# Side-chain replacements in a minibinder against a Streptomyces MDMPI C-terminal domain-containing protein

This site asks a binder to reconcile two kinds of chemistry. A helical stretch presents alanine, leucine and threonine beside an aspartate, while nearby loops offer charged side chains and backbone groups. A partner must cover the nonpolar surface without leaving buried polar groups unpaired. The target is an MDMPI C-terminal domain-containing protein from Streptomyces, possibly a single domain of it, and the binder has 89 residues.

Target sequence: MTYAQSGVRRHVARHQVQEAAVHAFDAQLATGTPQPVPAVVAVDGIAEFIGISHGTAGPWLHEPARIGLHAAEGESWLVDVTESGSHLIDGPHETDADLHGSASNLLLALHGRLPLDNLRSEGDRATLENLVNWPDLD

Starting binder: SMSKFERAVDATVNLFNAQSSSPRAYREYMEAMGELSEEEKEILREAMEELLAVMEEEGLSGFEEMREAFLKILKERIGEEKLEELLRR

Predicted starting complex, target first:
């Protein structure tokens, strides 16, 4: 087993934890009042979704953009979306749009469970809409 | 012609049968539920609690198996006549 194979198994496990948390949210909603995704799970889920899993969602069919995601818990992600997919990038850069909220709300929005109006947005609203609607390719 | 209630049953089963976190399945579920009366929503909510328990305990999988279980639970909870009325409308 190589380091590359070990890394693939970790990414699959990370994604499954994230999906289980979103499915638990759905079950809670269907039977009562949903609870937030635990912050540690949501923070890890955002990084995995944008940096790894989003790359299998299909091509970005819109103008390339740079988007900031800002969790109330303190973490931030800088995301480039281009025809080659989504990529996490380093450093401070100007953004076309920014989205602020709890890590749970950010993750749920990325999975289409939460409308953007439940989060604080800045900049190009259409770009944010395109980002959160991208996973509809399942 | 499927009734609004039958669409909501099918959308519910589709959401919980999905293997991934499907934004499309979730949107269709929310749209279908939004067309129901408060009484109809409550009927589905209560039946869904029982369905989730049955799925866990019996390991139900697949759309048809879950759907049959959901309809059986609904029939037990509200009776055949009421269920037939809701499915027909």
């Amino acid at each position: 087993m190589t380091y590359a194979q070990s890394g693939v198994r970790r990414h699959v496990a990370r994604h499954q934890v994230q999906e289980a948390a979103v499915h638990a949210f759905d079950a809670q909603l269907a039977t009562g009042t949903p609870q937030p995704v635990p912050a540690v799970v949501a923070v890890d889920g955002i990084a995995e979704f944008i940096g790894i899993s989003h790359g299998t969602a299909g091509p970005w069919l819109h103008e390339p953009a740079r988007i900031g995601l800002h969790a109330a818990e303190g973490e931030s992600w800088l995301v480039d979306v281009t025809e080659s997919g989504s990529h996490l990038i380093d450093g401070p850069h100007e953004t076309d749009a920014d989205l602020h909220g709890s890590a749970s709300n950010l993750l749920l929005a990325l999975h289409g469970r939460l409308p953007l109006d439940n989060l604080r947005s800045e900049g190009d609203r259409a770009t944010l809409e395109n980002l959160v609607n991208w996973p509809d390719l399942d | 012609s499927m009734s609004k209630f039958e669409r909501a049953v099918d959308a519910t089963v589709n959401l919980f049968n999905a293997q991934s976190s499907s934004p499309r399945a979730y949107r269709e579920y929310m749209e279908a539920m939004g067309e129901l009366s408060e009484e109809e929503k409550e009927i589905l909510r209560e039946a869904m609690e029982e369905l989730l328990a049955v799925m866990e305990e019996e390991g139900l999988s697949g759309f048809e198996e879950m759907r049959e279980a959901f309809l059986k639970i609904l029939k037990e909870r509200i009776g055949e006549e009421k269920l037939e009325e809701l499915l027909r409308r």

All structures and outcomes here rest on computed predictions, not on measurements of binding. Each trial is made from, and compared with, the best design so far, called the parent. Target residues are identified as such; all others belong to the binder.

## Trial 1. R24Y+E49T

R24Y+E49T is strongly disfavored by the calculation, and the starting design remains the parent. There, R24 in helix 2 makes a backbone hydrogen bond to target D136, and E49 in helix 3 rests against target T31. The variant cannot be placed reliably, so its contacts are unknown and neither replacement can be singled out.

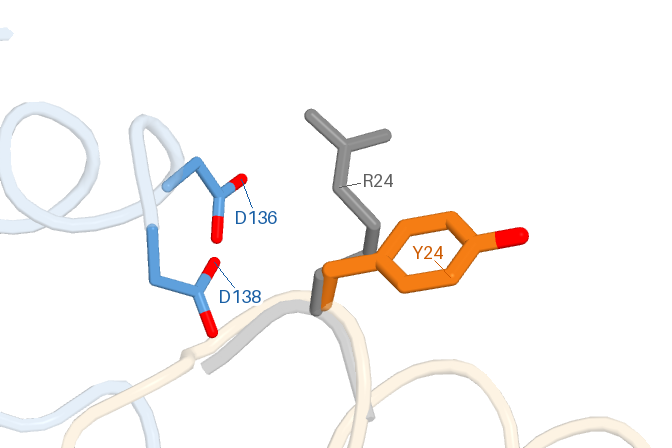
R24Y is overlaid on the parent's pose near target D136 and D138, with the old side chain gray, the new one orange and target residues blue. These views use one predicted model apiece and draw its polar contacts as dashes; the text follows the consensus of the predictions, so the two can differ.

## Trial 2. F16V+S20G+Y26H

With F16V+S20G+Y26H, the design is strongly disfavored. In the parent, loop residue F16 covers target D26, A27 and A30, while S20 grazes the surface. Y26 in helix 2 lies against target L29 and R113, hydrogen bonding to the latter's backbone. No dependable pose emerges, perhaps because smaller side chains cover less and glycine loosens the loop.

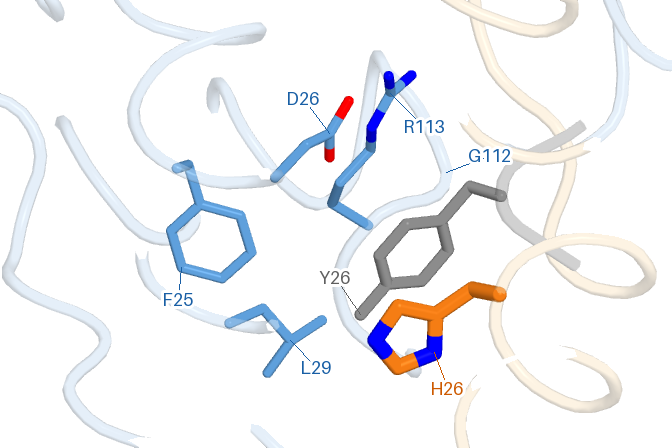
Y26H is shown with target F25, D26, L29, G112 and R113.

## Trial 3. S21R+E49D

S21R+E49D yields a variant that the calculation heavily disfavors. The parent's loop residue S21 fits against target V22 and H111 and hydrogen bonds to the histidine. Arginine may be too large there, and the shorter D49 may miss target T31, but the variant's placement is too uncertain to tell.

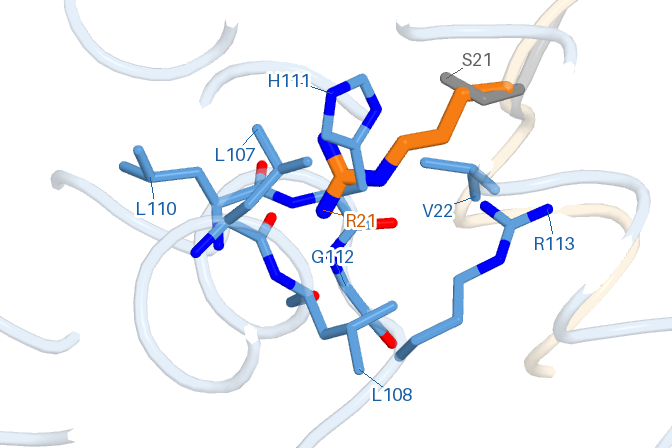
S21R is overlaid on the parent's pose near target V22, H111 and R113.

## Trial 4. Q19I+S22D

The loop pair Q19I+S22D is disfavored by a wide margin. Q19 only brushes target E19 and H23, whereas S22 hydrogen bonds to target D138 and makes a backbone hydrogen bond to target R113. A carboxylate at position 22 could repel target D138, although no reliable pose is available to confirm this.

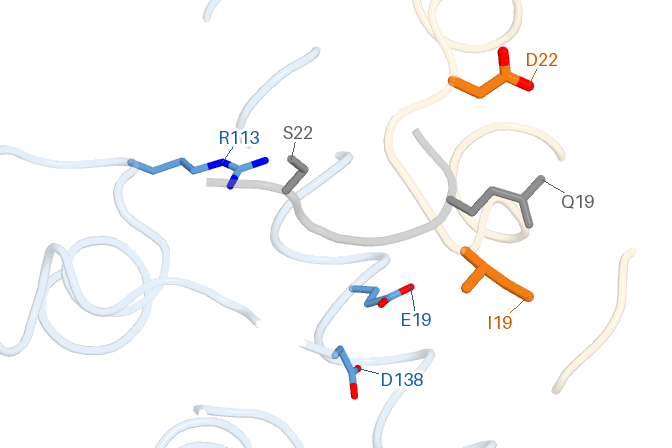
Q19I+S22D is shown with target E19, R113 and D138.

## Trial 5. F16I+A18P+P23R

F16I+A18P+P23R is strongly favored by the calculation and becomes the parent. P23, in helix 2, rests on target H111 and D136. In its place, R23 hydrogen bonds to the backbone of target L110 and V132, contacts target H111, G112, L137 and D138, and makes a backbone hydrogen bond to the last. Arginine's long reach and multiple donors plausibly suit backbone carbonyls, to which proline can donate nothing.

I16 largely gives up the contacts of F16, and P18, like A18, just grazes target H23. The pose shifts, letting S21 hydrogen bond to target D26 and R113 and bringing binder Y29 against target L29. R23 shows the largest gain in contacts, but the outcome belongs to the three replacements together.

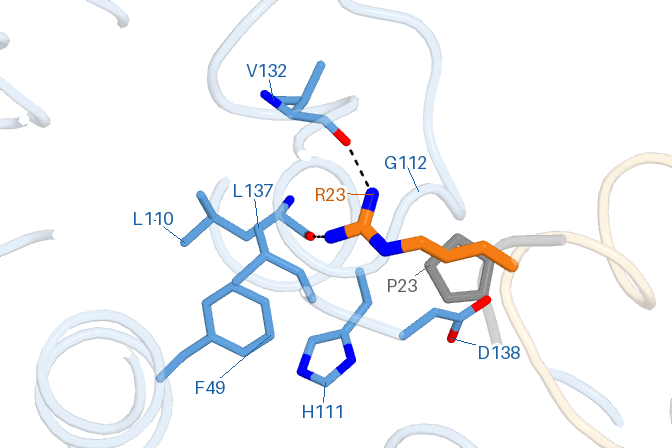
P23R is shown with target L110, H111, G112, V132, L137 and D138.

## Trial 6. I16T+R24Y+E49K

Against the new parent, I16T+R24Y+E49K is strongly disfavored. I16 and R24 make only glancing contacts in the parent, and E49 leans on target T31. These modest contacts do not explain why the variant lacks a credible pose.

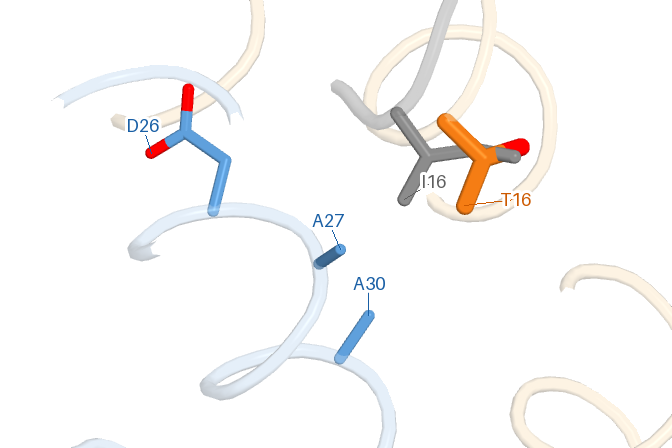
I16T is overlaid on the parent's pose near target D26, A27 and A30.

## Trial 7. L15A+R23S

L15A+R23S shortens two side chains, and the calculation sharply disfavors the result. L15 in helix 1 lies against target D26, which alanine may not reach. Serine is likewise unlikely to span the distance to the backbone of target L110 and V132. Either loss could account for the absence of a well-defined complex.

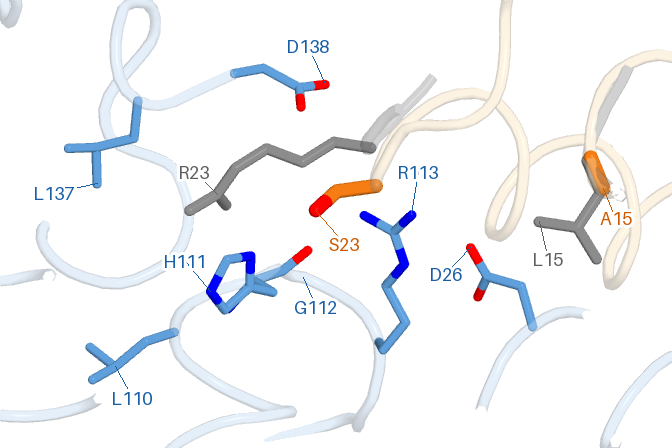
L15A+R23S is overlaid on the parent's pose near target D26, L110, H111 and D138.

## Trial 8. L15F

L15F alone is strongly disfavored. Leucine sits against target D26, whereas the phenylalanine variant has no trustworthy placement. Both residues are hydrophobic, so shape probably matters: a larger, rigid ring may not fit where the branched chain does.

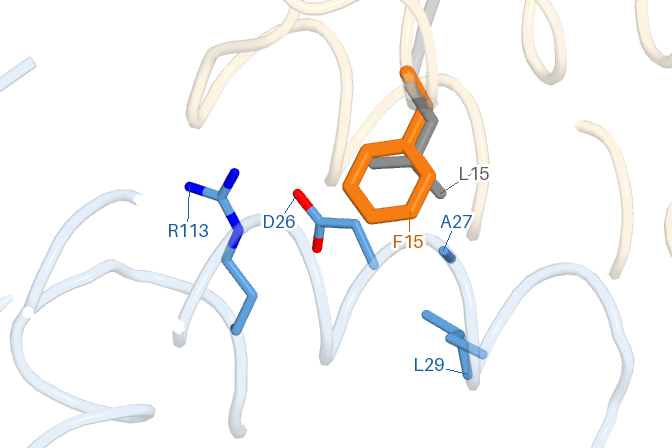
L15F is overlaid on the parent's pose near target D26, A27, L29 and R113.

## Trial 9. R23K+Y26D+L52Q

The combination R23K+Y26D+L52Q is heavily disfavored by the calculation. Its pose is unresolved, so any explanation is tentative. Lysine keeps the charge of R23 but lacks the broad guanidinium group suited to bridging target L110 and V132. Aspartate removes the ring covering target L29, and glutamine puts a polar group where L52 meets target A27.

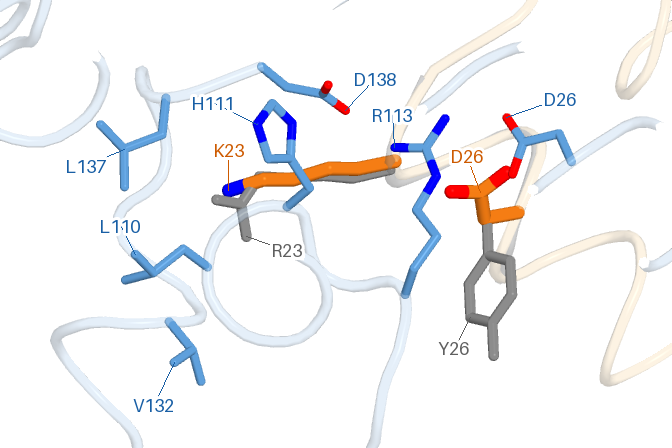
R23K and Y26D are overlaid on the parent's pose near target D26, L110, R113 and V132.

## Trial 10. Y26F+M48Y

Y26F+M48Y is disfavored by a large margin. F26 contacts target D26, L29 and R113 but loses the tyrosine's hydrogen bond. In helix 3, M48 lies over target A30 and T31, whereas Y48 meets target A27 and hydrogen bonds to the backbone of target H23.

The binder shifts, losing the hydrogen bonds from S21 to target D26 and R113 and the backbone bond between R23 and target D138. The bulkier residue 48 may gain its new bond at the expense of the wider fit.

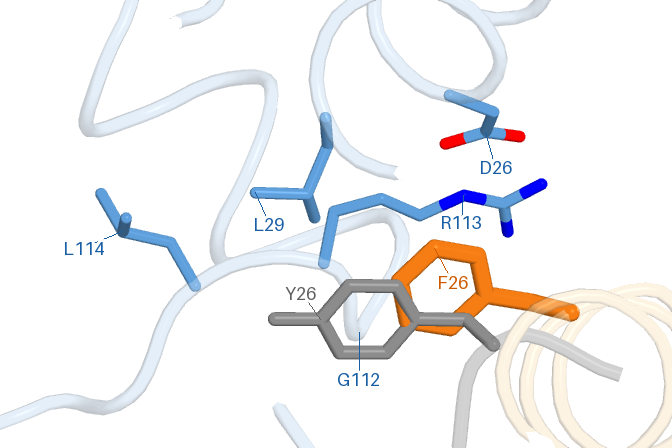
Y26F is shown with target D26, L29, G112, R113 and L114.

## Trial 11. Y26F+E49K

Y26F+E49K is favored, and both replacements carry forward. F26 stays against target L29 and R113 without the hydrogen bond, suggesting that the ring matters more than the hydroxyl. K49 touches target T31 just as glutamate does, while R23 loses its packing against target D138.

The contacts do not explain the gain. However, Y26F and E49K are evidently acceptable together, which casts suspicion on their companions in trials 10 and 6.

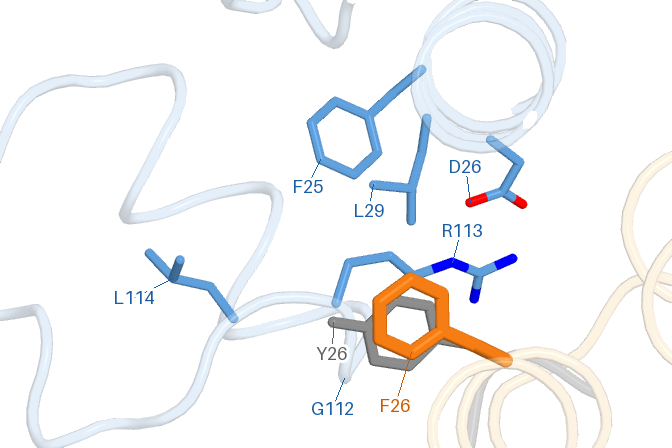
Y26F is shown with target F25, D26, L29 and R113.

## Trial 12. R23Y

For R23Y, the calculation strongly disfavors the variant. In this parent, R23 hydrogen bonds to the backbone of target L110 and V132 and forms both a salt bridge and a backbone hydrogen bond with target D136. Y23 rests against target H111, G112 and P135 but makes none of those bonds. This isolated replacement suggests that bulk cannot substitute for arginine's charge and donors.

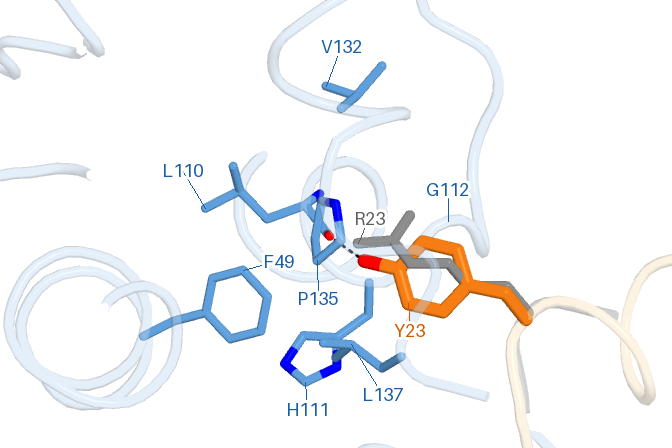
R23Y is shown with target L110, H111, G112, V132 and P135.

## Trial 13. M48A

M48A is favored by the calculation and joins the parent. Alanine keeps the methionine's contact with target T31 and gives up target A30. Elsewhere, I16 settles onto target A27, S21 onto target D26 and Y29 onto target A30, although S21 loses its hydrogen bond to target R113 and R23 its contact with target G112. A small residue probably lets the binder seat more closely on the target helix, consistent with the result for tyrosine in trial 10.

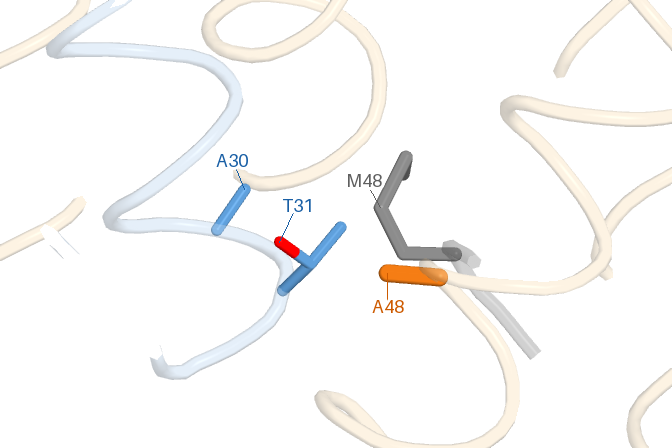
M48A is shown with target A30 and T31.

## Trial 14. S21Q+Y29F+R45L

Together, S21Q+Y29F+R45L are strongly disfavored. S21 touches and hydrogen bonds to target H23 and D26, whereas Q21 retains only the histidine. F29 preserves contact with target L29 and A30, as does L45 with target T31 and G32. The pose shifts, and I16 leaves target A27. The longer side chain at position 21 is a plausible cause, though it is not tested alone.

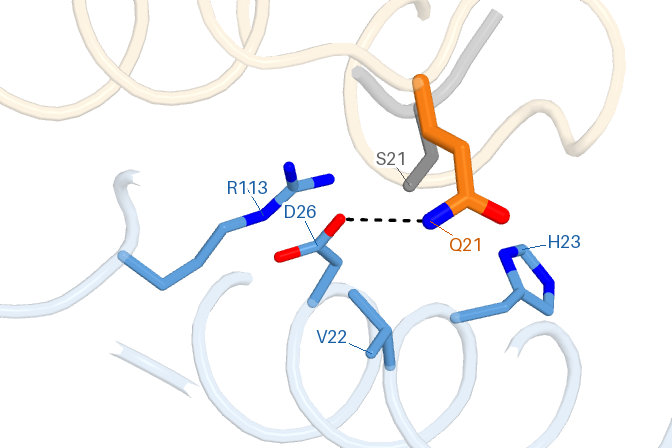
S21Q is shown with target V22, H23, D26 and R113.

## Trial 15. T12M+F26Q

T12M+F26Q gives a design that is sharply disfavored. In helix 1, M12 lies on target A30, which T12 scarcely reaches, and L15 also gains that contact. Q26 stays against target L29 and R113 and hydrogen bonds to the latter's backbone, while Y29 bonds to the backbone of target L29.

However, position 26 loses target G112, I16 loses target A27 and R23 loses target H111. The added hydrogen bonds apparently fail to compensate for the missing ring and packing.

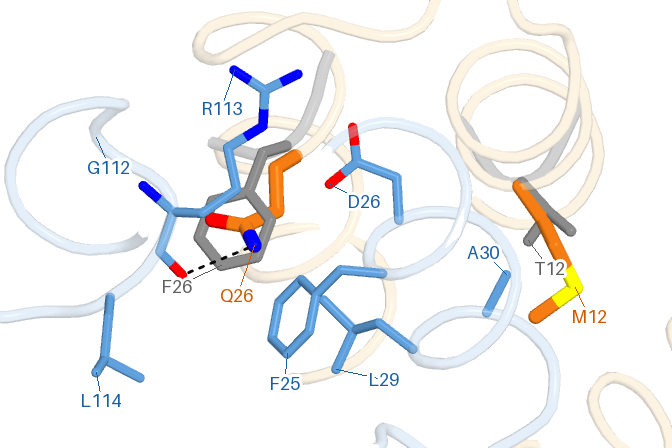
T12M+F26Q is shown with target L29, A30, G112 and R113.

## Trial 16. F26I+R45K

F26I+R45K is disfavored by the calculation. I26 retains target L29 and R113 but not G112, and K45 only skims the target T31 and G32 surface that R45 covers. R23 gains contact with target L137 and D138, while I16 loses target A27. Thinner packing at either replaced position could be responsible.

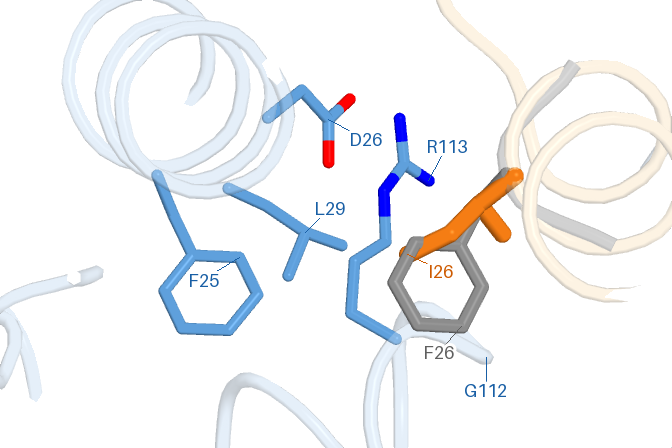
F26I is shown with target F25, D26, L29, G112 and R113.

## Trial 17. R45E

R45E is essentially neutral in the calculation, and the parent is retained. Glutamate lies against target T31 and G32 as arginine does. This helix 3 position therefore appears to contribute through packing, with little dependence on the sign of its charge.

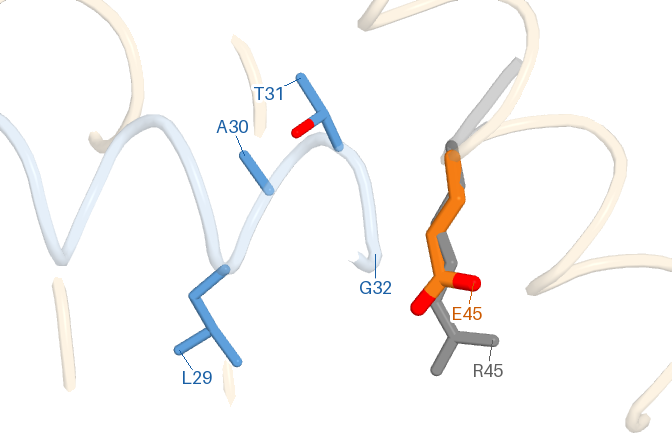
R45E is shown with target L29, A30, T31 and G32.

## The resulting design

The best design is that of trial 13, which carries F16I+A18P+P23R+Y26F+M48A+E49K. It is strongly favored over the start, and its interface is predicted with confidence.

Final binder: SMSKFERAVDATVNLINPQSSSRRAFREYMEAMGELSEEEKEILREAAKELLAVMEEEGLSGFEEMREAFLKILKERIGEEKLEELLRR

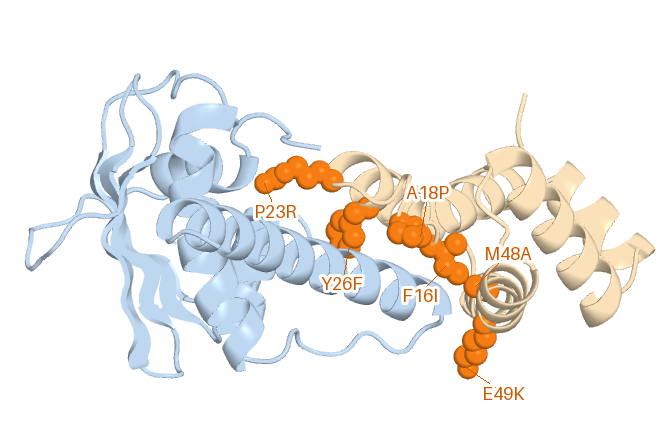
The final complex shows the target in pale blue and the binder in pale orange, with side chains that differ from the start as orange spheres.

## What this target wants from a binder

At the polar part of the site, the predictions favor arginine at position 23, bridging the backbone of target L110 and V132 and pairing with target D136. Tyrosine there is strongly disfavored alone, as are serine and lysine in combinations. Position 21 appears to suit a small serine that hydrogen bonds to target H23 and D26.

Along the target helix, the favored design places L15 against target D26, I16 against target A27 and P18 against target H23. The rings of F26 and Y29 share target L29, and position 26 needs no hydroxyl. Near target T31, alanine is preferred to methionine at position 48, while positions 45 and 49 keep their contacts with either charge.

The predictions argue against phenylalanine at position 15 and, less directly because the replacements come in groups, against long side chains at 21, an acid at 22, polar or aliphatic substitutes for the phenyl ring at 26, and bulk at 48. Extra hydrogen bonds appear to offer little when they disturb the fit of the surrounding interface.